Side-chain swaps in a minibinder against a RanBP2-type domain-containing protein

The target was a RanBP2-type domain-containing protein from Marinagarivorans.

Target sequence: MKLVYSHQNAILVENAKSLLLSEGIDVQLRNEHLAAGAGDLAPMDCWLELWVVNEKDFERADGLIQALTSEEKLEDWVCPNCREKNYPSFKLCWNCQHKVA

Starting minibinder: PVEKIIRMLKGKSEKEVLYIFNIIIRNIIKKHAKEYIDALKKFGKETGMEKVATVIIEALKEILQ

This is the structural model for those sequences.
């Protein structure tokens, strides 16, 4: 097995898992609860790991994950207030809720 | 599935909901867009986040076209 994605936001990891499964790629979640090791109290958003089961699928899975997390900017709009990038058809900035016409 | 993701949004802020969809919407296919729209209408009413839900719903409707 080979690690292909990890994020502290579990929803993003679940989304990546759903993407890879829809493409016929076998994956496993691994839960890294050990953020609370050594006496640290883990937040509810622990770092989940998404692993590709069959290593022959890794490059295809990695490509799909890169597309999912791409910083491809040609169509994204940049908020004039906070400079964050937004999905083209969003009418509010995700970061500051700046409205665009 | 769609319901699991929507269930995980409960308790998150408007900013966090928008951030998450700013990323995941790029991966939502037409097959699931309708399911997200229906779930987001319910989520918006239940949480009081109708403004944010509407922004995401309108974006999802463009995927359906």
């Amino acid at each position: 097995m080979k690690l292909v994605y990890s994020h502290q936001n579990a929803i993003l990891v679940e989304n990546a898992k759903s993407l890879l499964l829809s493409e016929g790629i076998d994956v496993q979640l691994r839960n890294e609860h050990l953020a609370a090791g050594a006496g640290d109290l883990a937040p509810m958003d622990c770092w989940l790991e998404l692993w590709v089961v069959n290593e022959k699928d890794f490059e295809r899975a990695d490509g799909l994950i890169q597309a999912l997390t791409s910083e491809e900017k040609l169509e994204d709009w940049v908020c004039p207030n906070c400079r964050e990038k937004n999905y083209p058809s969003f009418k509010l900035c995700w970061n500051c809720q700046h409205k665009v016409a | 599935p769609v319901e699991k993701i929507i269930r995980m949004l409960k308790g998150k802020s408007e900013k966090e909901v928008l951030y998450i969809f700013n990323i995941i919407i790029r991966n939502i296919i037409k097959k699931h867009a309708k399911e997200y729209i229906d779930a987001l209408k319910k989520f918006g009413k239940e949480t009081g986040m109708e403004k944010v839900a509407t922004v995401i719903i309108e974006a999802l409707k463009e995927i359906l076209q």

All structures and binding outcomes described here were predicted by computer, and none was measured.

Trial 1. Swapping N to M at position 22 and I to H at position 24, both in binder helix 2, was predicted to be very harmful to binding. N22 had hydrogen-bonded to the backbone of target Y87 and rested on target W94, while I24 had met target N15. The variant could not be placed reliably, leaving the cause unresolved, and the starting design remained the parent.

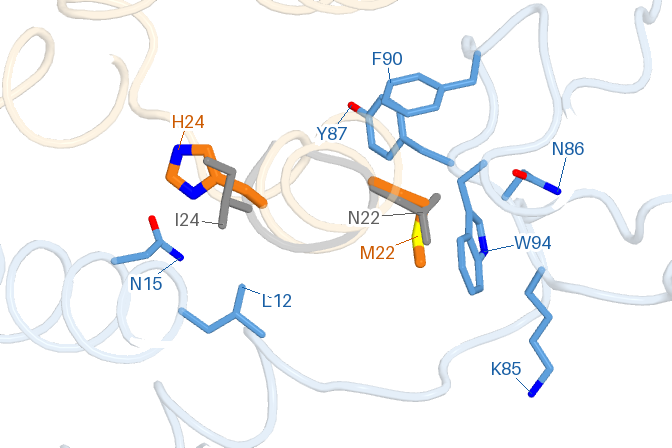
N to M at position 22 and I to H at position 24, overlaid on the parent's pose near target N15, Y87 and W94, with old side chains gray, new ones orange and target residues blue. Dashes in these pictures mark polar contacts in a single prediction; some don't hold up in repeat predictions, and the text doesn't count them.

Trial 2. The variant with N to G at position 22 and I to Y at position 25 was a weaker predicted binder than the parent. I25 had lain against target Y87 and F90. No dependable pose emerged, but glycine may have loosened helix 2, or tyrosine may have crowded those rings.

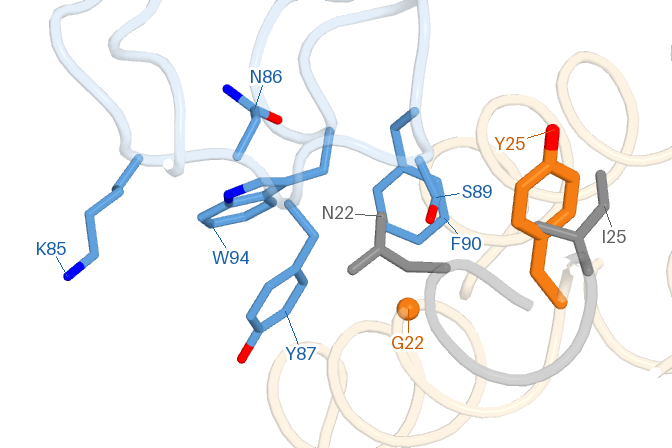
N to G at position 22 and I to Y at position 25, with target Y87, F90 and W94.

Trial 3. Swapping I to L at position 25 and A to E at position 59 brought a predicted gain in complex formation. L25 kept target F90 and exchanged Y87 for S89. In helix 4, A59 had touched target S89 and F90, whereas E59 met F90 and formed a salt bridge and a backbone hydrogen bond with target K91. Either swap could have been responsible, and both were carried forward.

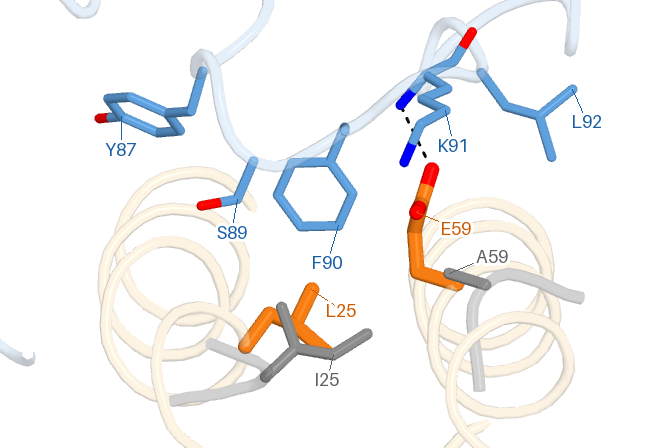
A to E at position 59 and I to L at position 25, with target S89, F90 and K91.

Trial 4. With N to M at position 22 and K to E at position 51, the design ended up a much weaker predicted binder. In the parent, N22 now hydrogen-bonded to target S89, and K51 in helix 4 to target N95. Both swaps removed side-chain hydrogen-bond donors, a plausible cause, although the variant gave no reliable pose to examine.

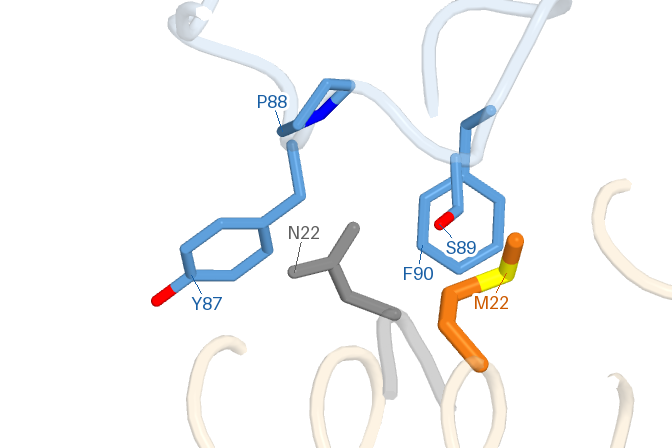
N to M at position 22, overlaid on the parent's pose near target Y87 and S89.

Trial 5. When L to F at position 18 and Y to L at position 36 were introduced, predicted affinity fell sharply. L18 in helix 2 had nestled among target Y87, F90 and W94, while Y36 in helix 3 had only grazed target N15. Phenylalanine may have fitted the aromatic cluster poorly, but the variant's placement was too uncertain to tell.

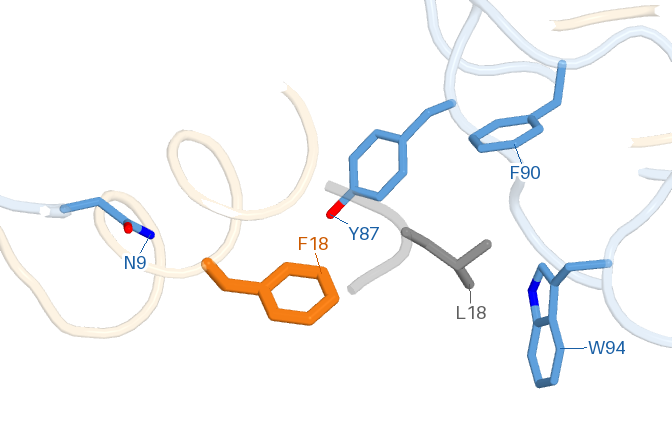
L to F at position 18, overlaid on the parent's pose near target Y87, F90 and W94.

Trial 6. For predicted binding, I to N at position 29 was beneficial. This loop isoleucine had scarcely reached target S22 and E23, whereas asparagine hydrogen-bonded to S22, suggesting that an amide better suited this polar patch. Nearby, binder N27 gained contact with target A67 and a hydrogen bond to the backbone of target L64. Salt bridges to target K91 were lost, yet the variant became the parent.

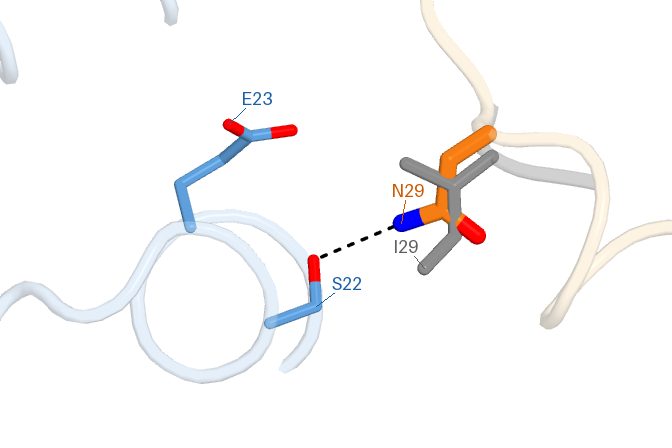
I to N at position 29, with target S22 and E23.

Trial 7. The variant with Y to A at position 36 was a far weaker predicted binder than the parent. Tyrosine had only brushed target N15, and alanine made no consistent contact. That difference hardly explained the loss, but binder N27 also released target L64 and A67, so the ring may have supported the binder's shape.

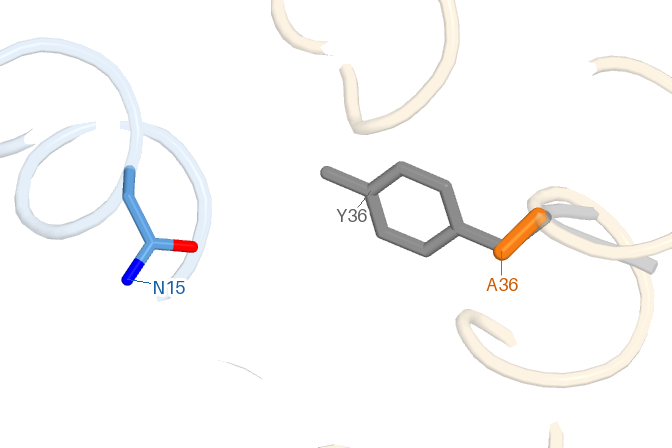
Y to A at position 36, with target N15.

Trial 8. The computed consequence of N to F at position 27 was a loss in complex formation. Phenylalanine retained this loop residue's contacts with target A67 and L68, but lost target L19 and could not hydrogen-bond to the backbone of target L64. The salt bridges to target K91 returned, evidently without compensating.

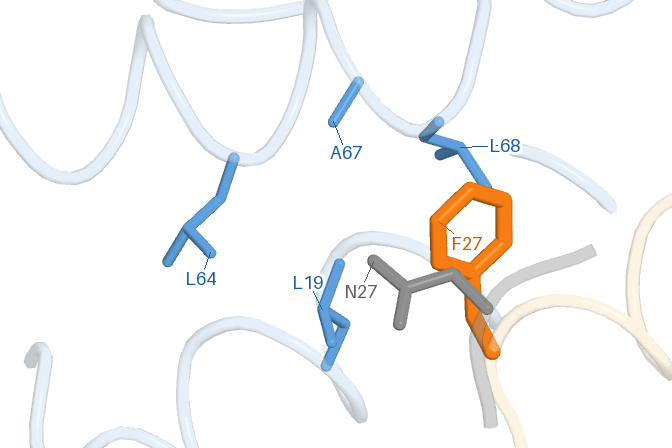
N to F at position 27, with target L19, L64, A67 and L68.

Trial 9. With P to S at position 1, the design ended up a stronger predicted binder and became the parent. Both proline and serine made only glancing contact with target S18 from the binder's N terminus, so the contacts did not explain the gain.

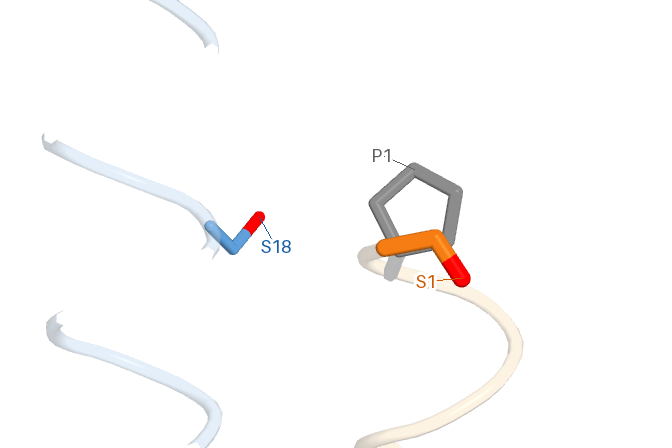
P to S at position 1, with target S18.

Trial 10. When I to V at position 24 and H to L at position 32 were introduced, predicted affinity rose. V24 preserved the contact with target N15. In helix 3, H32 had packed against target S18, while L32 also reached target L19, and binder Y36 gained a hydrogen bond to target N15. The hydrophobic pairing of leucines may have helped, although neither swap was tested alone. Both were carried forward.

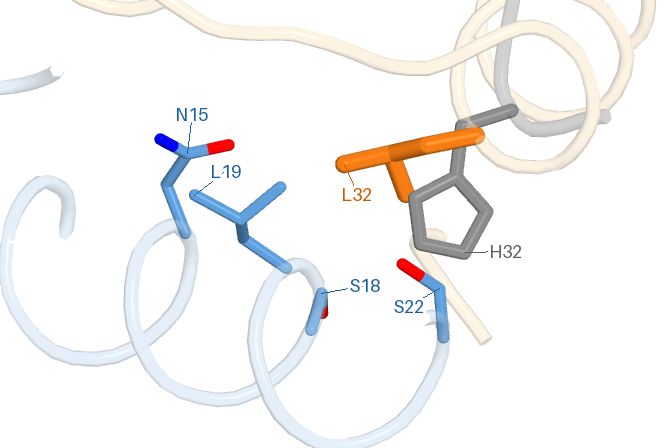
H to L at position 32, with target N15, S18 and L19.

Trial 11. Swapping K to H at position 12 and E to Y at position 16 was essentially inconsequential for predicted binding. Loop position 12 lost its faint contact with target I11. In helix 2, E16 had skimmed target N9, whereas Y16 hydrogen-bonded to it and lay against I11. Binder L9 and Y36 lost contacts, perhaps offsetting these additions, and the parent was retained.

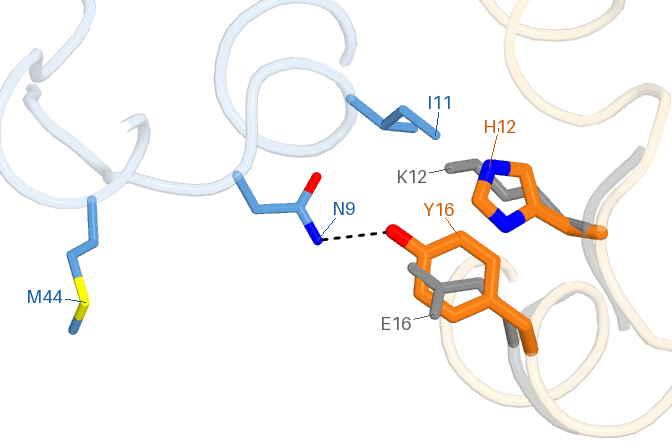
E to Y at position 16 and K to H at position 12, with target N9 and I11.

Trial 12. The variant with L to I at position 18 and R to F at position 26 was predicted to bind much more weakly than the parent. I18 kept the same aromatic partners. R26 in helix 2 had formed a salt bridge with target E71 and a hydrogen bond to the backbone of target S70, whereas F26 merely lay against that stretch. Losing these polar links was a plausible cause, though branching at position 18 could also have contributed.

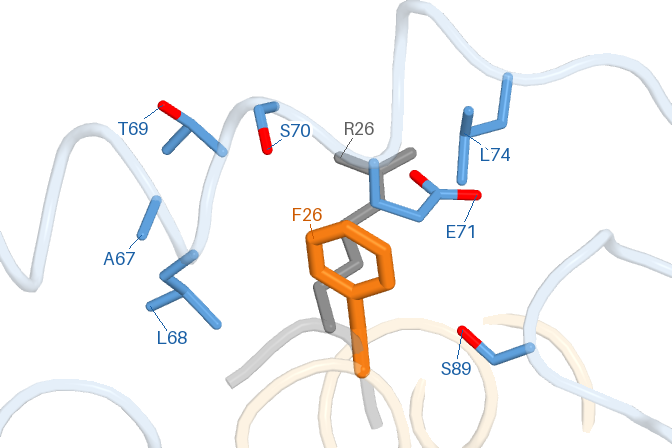
R to F at position 26, with target L68, S70, E71 and L74.

Trial 13. Swapping K to I at position 12 and L to F at position 32 brought a large predicted loss in complex formation. Position 12 stayed at the fringe of target I11. F32 gave up leucine's packing against target S18 and L19, and binder N27, N29 and Y36 lost hydrogen bonds to the target, suggesting that the ring disturbed the local fit.

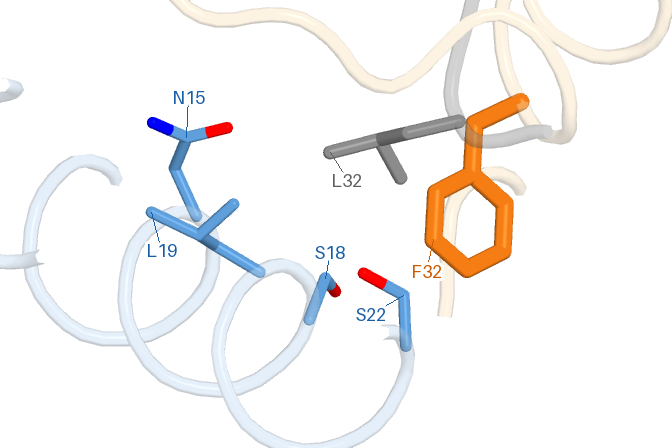
L to F at position 32, with target S18, L19 and S22.

Trial 14. With K to F at position 4 and Y to Q at position 36, the design ended up a far weaker predicted binder. In helix 1, F4 traded lysine's salt bridge with target E14 for contact with target A10. Q36 lost the hydrogen bond to target N15. Either swap could have mattered, but removing Y36 alone had already been costly in trial 7.

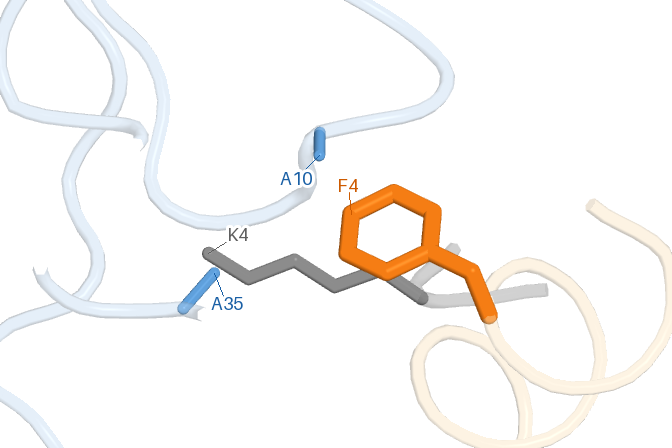
K to F at position 4, with the parent overlaid on the variant's pose near target A10 and A35.

Trial 15. When E to H at position 58 was introduced, predicted affinity held about level, and the parent was kept. Both side chains leaned on target L92 from helix 4, suggesting that this contact did not require a negative charge.

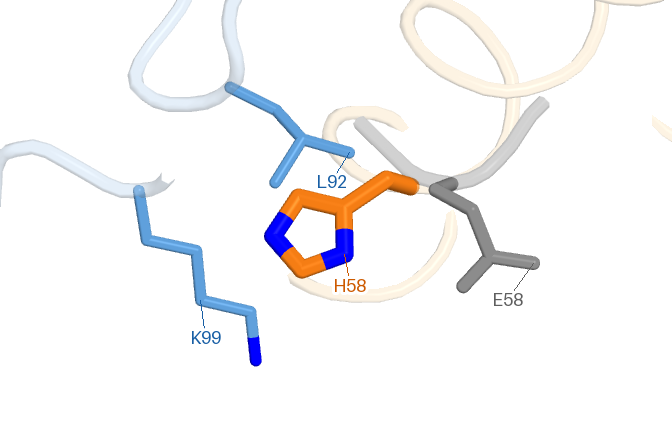
E to H at position 58, with target L92 and K99.

Trial 16. Swapping M to V at position 8 and I to V at position 28 was very harmful to predicted binding. M8 in helix 1 had spanned target A10, I11 and E14, but V8 reached only I11, and binder K4 and I5 also parted from E14. Loop position 28 remained marginal, shifting from target L19 to N15. The shorter reach at position 8 therefore seemed the likelier cause.

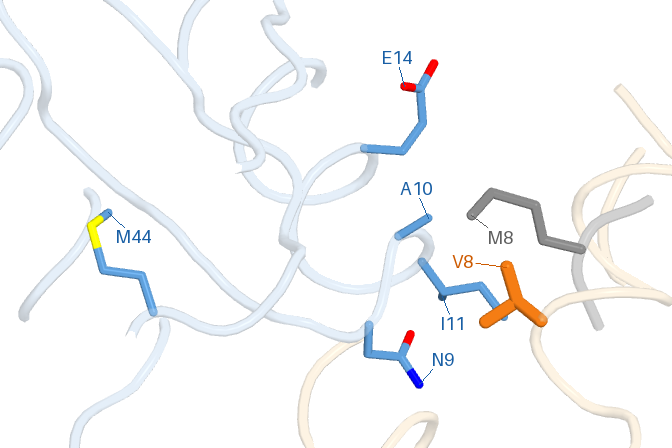
M to V at position 8, with target A10, I11 and E14.

Trial 17. The variant with K to H at position 4 was scarcely different from the parent in predicted binding and was not adopted. Histidine still lay against target E14 but formed no salt bridge, implying that this charge pair was dispensable.

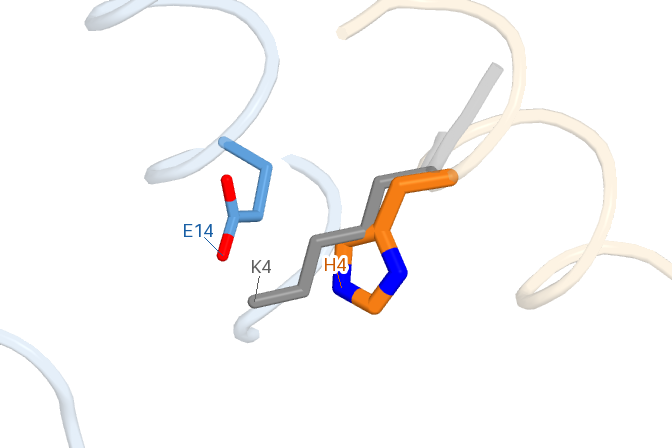
K to H at position 4, with target E14.

Trial 18. The computed consequence of M to I at position 8 and L to F at position 18 was a large loss in complex formation. Like valine, I8 kept target I11 but lost A10 and E14. F18 still met target Y87, F90 and W94. A β-branched residue again appeared a poor substitute for flexible methionine, although F18 had also accompanied the loss in trial 5.

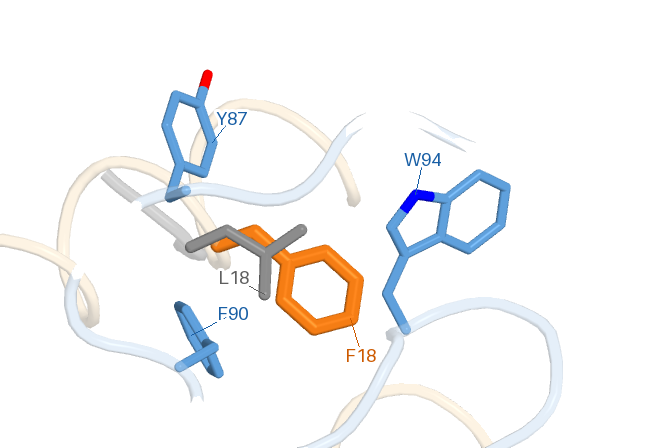
L to F at position 18, with target Y87, F90 and W94.

The best design came from trial 10 and was predicted to bind far better than the starting minibinder, with a confidently modelled interface. It carried S1, V24, L25, N29, L32 and E59 as its new residues.

Final sequence: SVEKIIRMLKGKSEKEVLYIFNIVLRNINKKLAKEYIDALKKFGKETGMEKVATVIIEELKEILQ

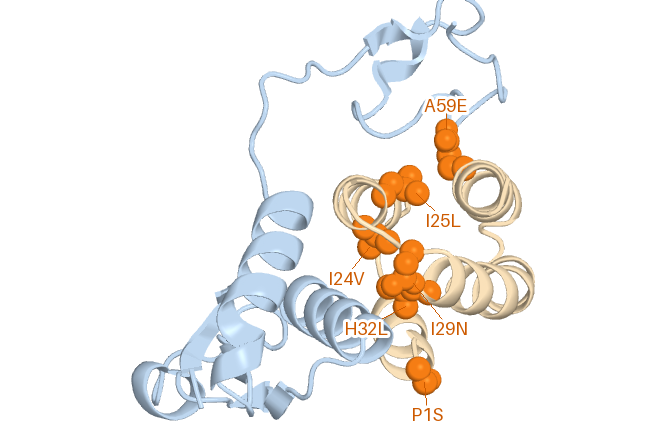
The final complex, with the target pale blue, the binder pale orange and side chains that differ from the start as orange spheres.

Overall, the predictions favored a binder that engaged both the target's helices and its aromatic loop region. On the helices, they favored a long, flexible M8 across target A10, I11 and E14, aliphatic I20 and I23 near target L12, and L32 against target S18 and L19. In the loop region, aliphatic L18, L25 and V55 gathered around target F90, with E59 beside target K91. Of these, binder positions 20, 23 and 55 were never varied.

The favored polar residues were N22 at target S89, R26 at target E71, N27 at the backbone of target L64, and N29 at target S22, together with Y36 near target N15. Single swaps supported N27, N29 and Y36, as well as the unexplained preference for S1. Positions 4 and 58 tolerated histidine, and salt bridges to target E14 and K91 appeared optional.

The predictions argued most directly against alanine at position 36 and phenylalanine at position 27. Paired swaps argued, less conclusively, against replacing N22, placing β-branched residues at positions 8 or 18, or introducing phenylalanine at positions 18, 26 or 32.